# Side-chain replacements in a minibinder against eIF4E-1

The target is eukaryotic translation initiation factor 4E-1 (eIF4E-1) from Rhabditidae.

Target sequence: MTETEQTTAPIYPLKRNWTWWYLNDERNKSWEDRLKKVYTFNTVSEFWALYDAIRPPSGLNALCDYNVFRDDIQPMWEVPENSNGGRWLIVIDKGKTPEMVDAIWLEILMALVGEQFGKDMESICGLVCNVRGKGSKISVWTKDCNDDETNMRIGVVLKEKLMAASKDHSKPLFDVIRYEDHESCQKKTSSVVKAKLSLHSSDAPVAEKSAV

Starting minibinder sequence: MSLAEKLREEKKEVVKNFQPEKAEARIAYLQALTEALEKAGDFEAAQVAFSFAFILSYLLHKYRKRERRRRGGRR

All structures and binding effects described here are predicted by computation, and none is a laboratory measurement.

## Helix 3 and the target surface beneath it

With F54V, in helix 3 of the binder, predicted binding suffers greatly relative to the starting design. The original phenylalanine lies in a hydrophobic pocket formed by target residues L14, V44, F47, M110, V113 and G114, whereas the valine variant cannot be placed reliably on the target. Valine is also nonpolar, but it is probably too short to fill the space that the ring occupies. F54 is kept.

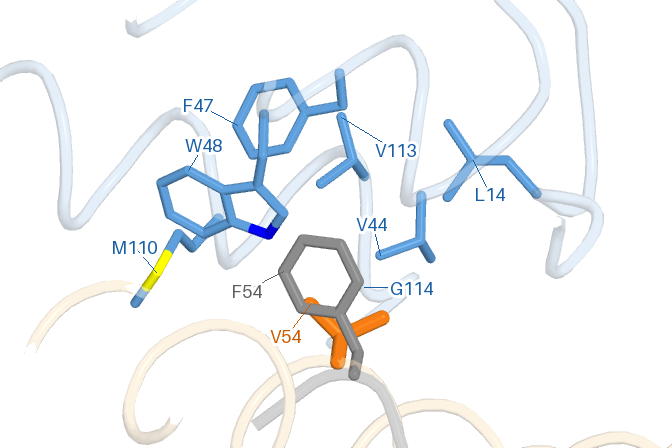
The F54V replacement, with the old side chain in gray, the new one in orange, and target residues L14, V44, F47, W48, M110, V113 and G114 in blue. Each close-up shows one of several predicted models, with close polar atoms joined by dashes; the description keeps to bonds found in a majority of the models.

Q47N, earlier in the same helix, is expected to strengthen the complex. The glutamine forms a hydrogen bond to the backbone of target E115 and rests against target G118; the asparagine keeps the bond without the G118 contact. Its side chain is one methylene shorter, so it may make the same bond at a smaller cost in flexibility. This variant becomes the best design so far.

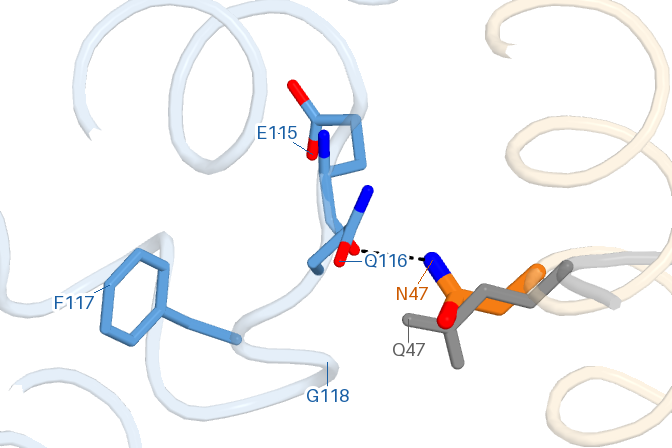
Binder replacement Q47N beside target residues E115, Q116, F117 and G118.

Given H61R, farther along helix 3, the variant is expected to bind about as well as the best design so far. The histidine lies against target W48 and forms a hydrogen bond to target D52. Arginine retains the W48 contact, reaches target Y51 and forms a salt bridge with D52. The cost of ordering and desolvating a long, charged side chain may offset these additions, and H61 stays.

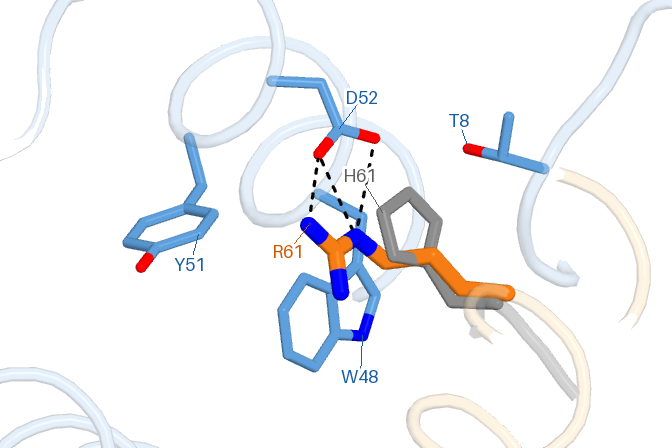
Binder replacement H61R with target residues W48, Y51 and D52.

If S57L is engineered into helix 3, the target is predicted to find the binder a looser partner. The serine makes a hydrogen bond with target W48, which leucine exchanges for nonpolar contact with target Y12 and V44. This suggests that a small polar group beside the tryptophan is worth more here than added hydrophobic bulk. S57 is retained.

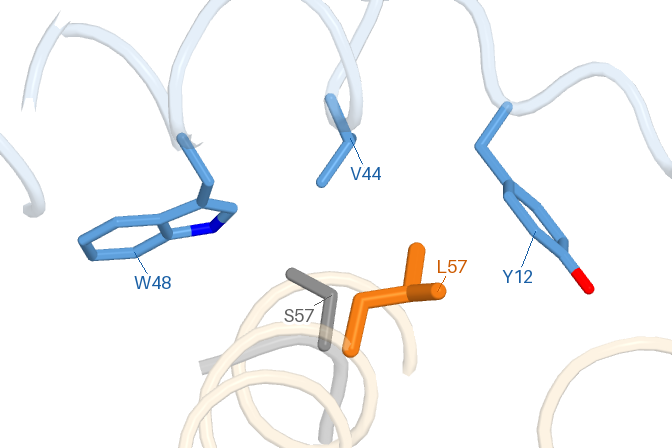
Binder replacement S57L among target residues Y12, V44 and W48.

## The target's N-terminal loop and the region around its D52

The Q31Y form of the binder, altered in helix 2, is modelled to grip the target more tightly. The glutamine contacts only target Y12, while the tyrosine lies against both Y12 and P13 and forms a hydrogen bond to the P13 backbone. A flat ring suits the surfaces of aromatic and proline side chains, and the hydroxyl at its tip plausibly helps to fix it against this loop. Q31Y joins Q47N in the best design so far.

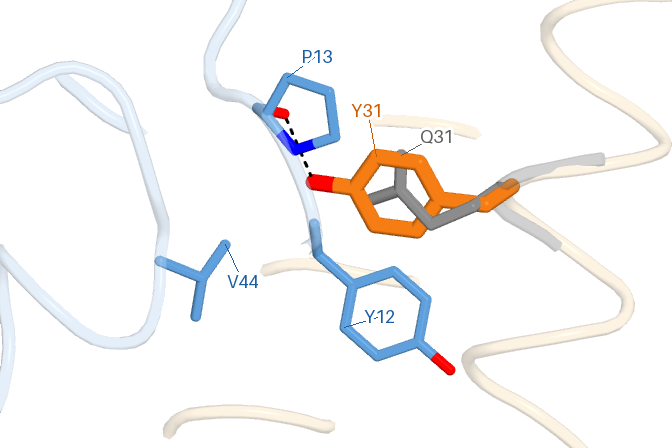
Binder replacement Q31Y with target residues Y12, P13 and V44.

The binder bearing H61E is predicted to stick to the target far worse than the best design so far. Where the histidine engages target W48 and D52, glutamate leaves the complex without a dependable arrangement. Repulsion between the new carboxylate and D52 is a likely cause, consistent with the acceptance of both histidine and arginine at this position. The replacement is discarded.

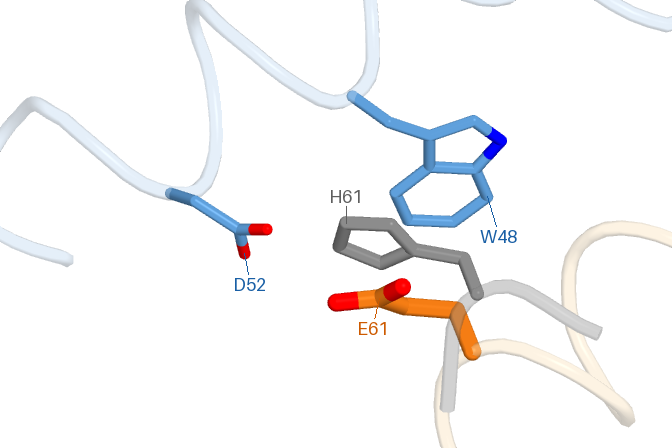
Binder replacement H61E near target residues W48 and D52.

As for H61R, now tested in the design carrying Q47N+Q31Y, computed binding is essentially unaffected. Arginine again contacts target W48 and Y51 and replaces the hydrogen bond to D52 with a salt bridge, and binder F54 also gains contact with W48. In both backgrounds, therefore, a richer set of contacts brings no clear predicted advantage. The histidine remains.

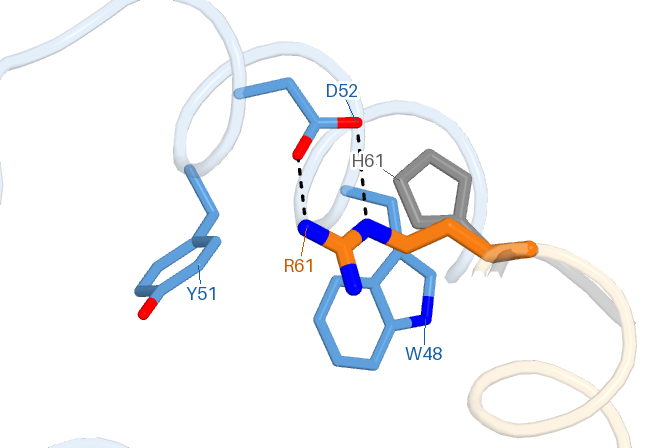
H61R in the Q47N+Q31Y binder, with target residues W48, Y51 and D52.

## Helix 1 and the flanks of the pocket

R8E, a charge reversal in binder helix 1, is expected to leave the strength of the complex about the same. The arginine only grazes A211 and V212 at the target's C-terminus, and the glutamate makes no persistent contact. The position appears too peripheral for its charge to matter much, and the replacement is not carried forward.

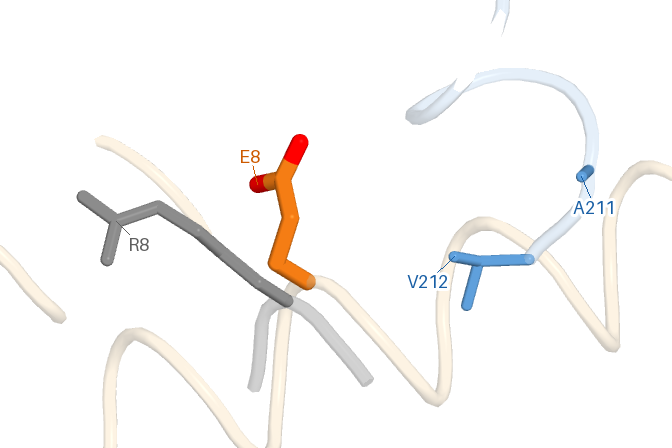
Binder replacement R8E with target residues A211 and V212.

Given Y31I, the variant is expected to fall short of the best design so far in binding the target. Isoleucine still touches target Y12, but loses both the packing against target P13 and the hydrogen bond to its backbone. Hydrophobic character alone thus seems unable to reproduce what tyrosine offers at this helix 2 position. Y31 is kept.

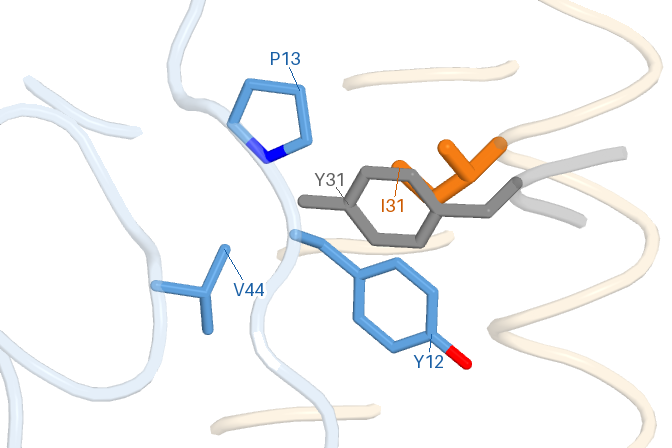
Binder replacement Y31I beside target residues Y12, P13 and V44.

If K65P is introduced into helix 3, the binder is predicted to become a looser partner for the target. The lysine rests against target D52 and forms a salt bridge with it, while proline has no lasting contact. Proline also lacks the amide hydrogen used in helical hydrogen bonding, so the loss could reflect the missing charge pair, a disturbed helix or both. K65 stays.

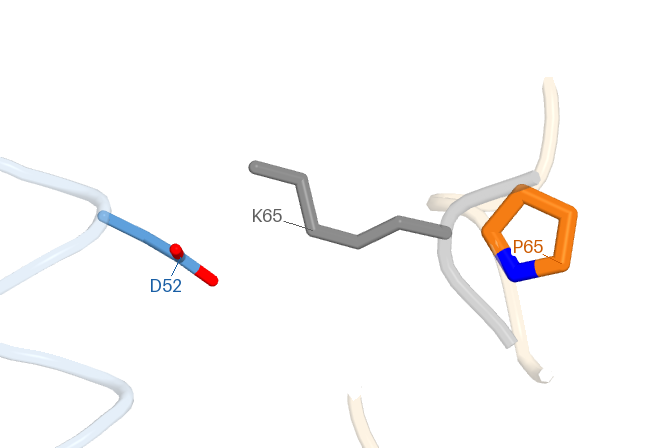
Binder replacement K65P with target residue D52.

The E38Y form of the binder grips the target far less tightly in the prediction. The glutamate, in helix 2, forms a salt bridge with target K15, and the tyrosine finds no steady partner in its place. The changes extend further: binder Y31 loses its packing and hydrogen bond with target P13, and binder F50 loses contact with K15. New contacts, from binder I55 to target M110 and from binder H61 to target D52, do not compensate. The salt bridge may therefore help to hold this side of the binder against the target's N-terminal loop. E38 is retained.

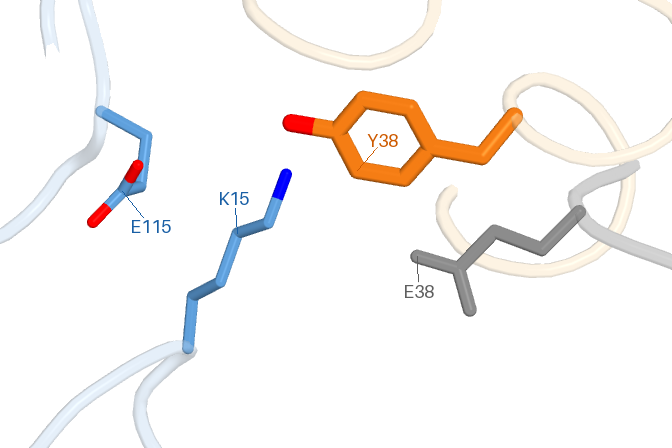
Binder replacement E38Y with target residues K15 and E115.

## In and around the hydrophobic pocket

In the case of S51Q, in helix 3, predicted binding is about unchanged. The serine only brushes target G114, E115, Q116 and V212. The longer glutamine forms a hydrogen bond to the E115 backbone and lies against Q116, but binder F54 loses its contact with target V44. A gain at the rim may be cancelled by a poorer fit in the pocket, and S51 is left in place.

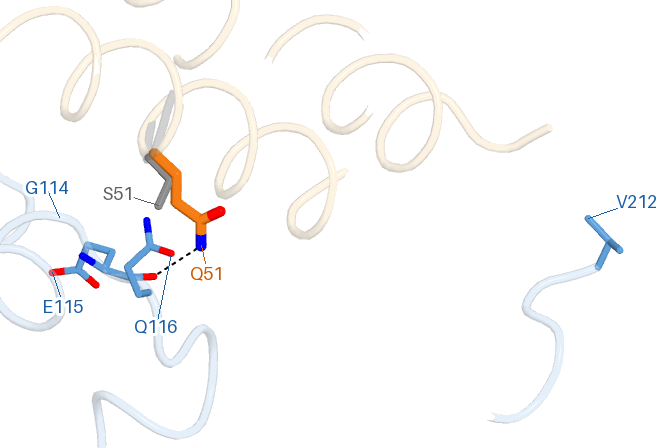
Binder replacement S51Q among target residues G114, E115, Q116 and V212.

F54Y is expected to weaken the complex greatly. The replacement adds only a hydroxyl to the ring enclosed by target L14, V44, F47, M110, V113 and G114, yet no trustworthy bound structure emerges. The pocket probably offers neither room nor a hydrogen-bonding partner for that group. Together with F54V, this points to a site that is selective for both size and nonpolar character. The phenylalanine is kept.

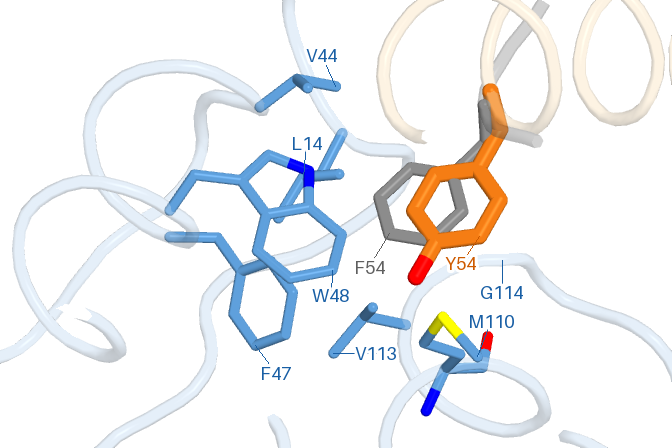
Binder replacement F54Y with target residues L14, V44, F47, W48, M110, V113 and G114.

Given K62R, the variant is expected roughly to equal the best design so far in binding. Although this helix 3 position adjoins binder H61, neither lysine nor arginine makes sustained contact with the target. Successive residues in a helix point about 100 degrees apart, so this side chain probably faces away from the surface that its neighbour engages. The replacement is not adopted.

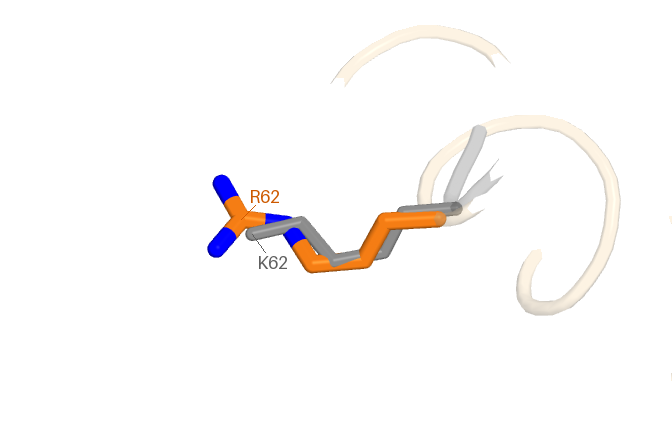
Binder replacement K62R, with no target residue near enough to be drawn.

If Y58W is built into helix 3, the target is expected to hold the binder more loosely. The tyrosine sits against target W48, L106 and M110. Tryptophan preserves these contacts and adds target Y51, but the hydrogen bond between binder S57 and target W48 disappears, perhaps because the larger ring shifts the local packing. S57L loses the same bond and also lowers predicted binding, which supports a role for the bond without isolating it. Y58 stays.

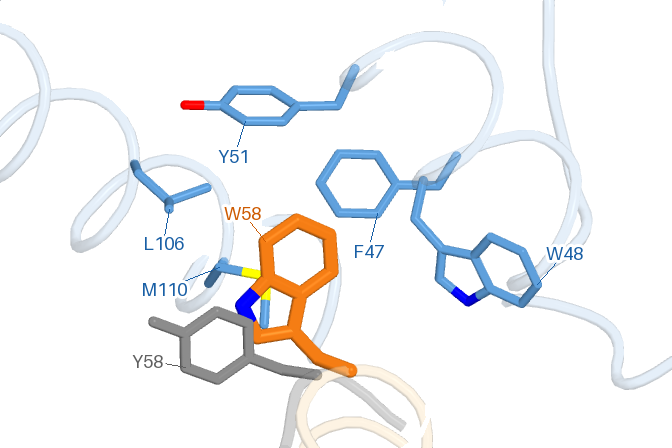
Binder replacement Y58W among target residues F47, W48, Y51, L106 and M110.

## Helix 2 along the target's N-terminal loop

The binder bearing T34E is computed to stick to the target about as well as the best design so far. The threonine makes only glancing contact with target K15, whereas glutamate forms a salt bridge with it. Since binder E38 already pairs with that lysine, another carboxylate may add too little to outweigh its desolvation and the nearby like charge. T34 is retained.

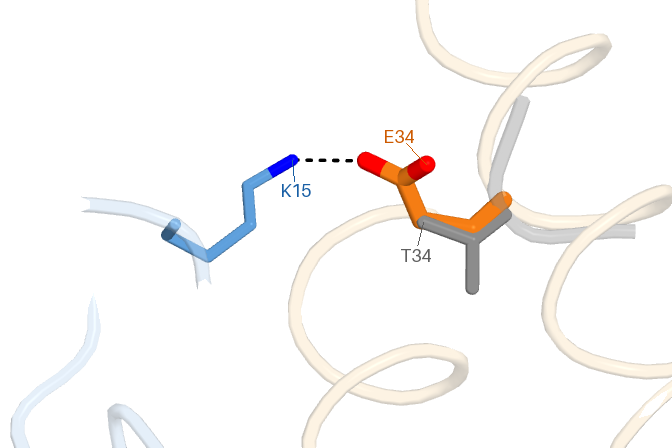
Binder replacement T34E beside target residue K15.

The Y31L form of the binder is predicted to grip the target far less tightly. Like isoleucine, leucine keeps contact with target Y12 but gives up the packing and backbone hydrogen bond at target P13, which again suggests that the tyrosine's ring and hydroxyl suit this loop. The contacts do not explain why leucine fares worse than isoleucine. Y31 remains.

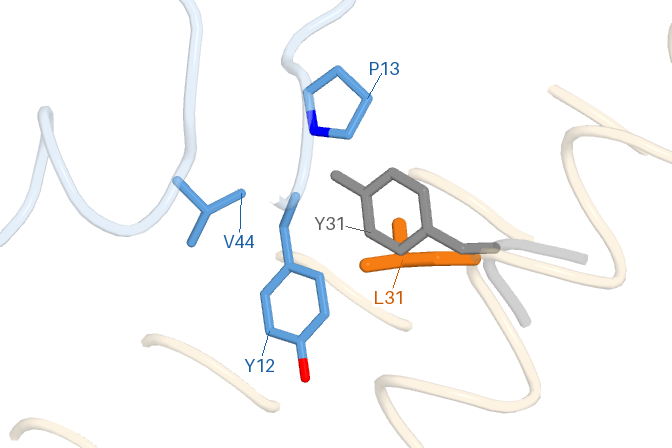
Binder replacement Y31L with target residues Y12, P13 and V44.

## The interface as a whole

The best design overall carries Q47N+Q31Y. Its predicted binding is far better than that of the starting design, and its interface is modelled with confidence.

Final sequence: MSLAEKLREEKKEVVKNFQPEKAEARIAYLYALTEALEKAGDFEAANVAFSFAFILSYLLHKYRKRERRRRGGRR

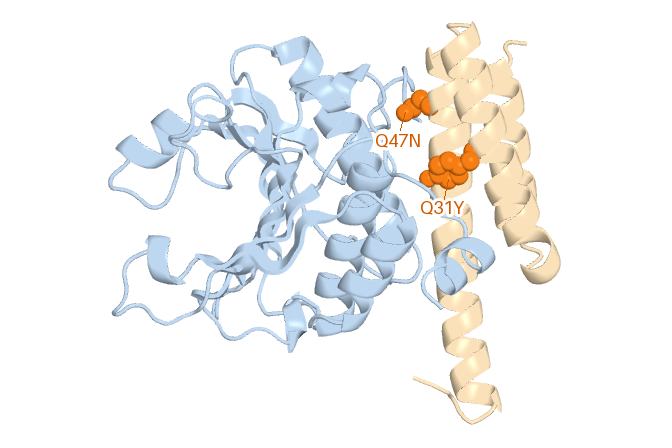
The whole final complex, with the target in pale blue, the binder in pale orange, and the side chains changed by Q47N+Q31Y as orange spheres.

The predictions favor a binder centred on phenylalanine at position 54, in the pocket lined by target L14, V44, F47, M110, V113 and G114. Aromatic residues flank it. Binder F50, which is never itself replaced, covers target L14, K15, G114 and E115, while binder Y58, preferred to tryptophan, meets target W48, L106 and M110.

Around this core, the predictions favor polar groups of particular reach and charge. Along the target's N-terminal loop, where binder I27 rests against target Y12, the preferred binder residues are tyrosine at 31, to engage target Y12 and P13, and glutamate at 38, to pair with target K15. On helix 3 they are asparagine at 47 for the backbone of target E115, serine at 57 for target W48, and histidine or arginine at 61 together with lysine at 65 for target D52.

The largest predicted penalties come from valine or tyrosine at binder position 54, an acid at 61, tyrosine in place of the acid at 38, and leucine at 31. Isoleucine at 31, added bulk at 57 or 58, and proline at 65 are also disfavored. The replacements tried at 8, 34, 51 and 62 make little difference. Extra contacts alone are thus a poor guide for this target, where the predictions favor changes that preserve the fit in the pocket and the hydrogen bonds and salt bridges around it.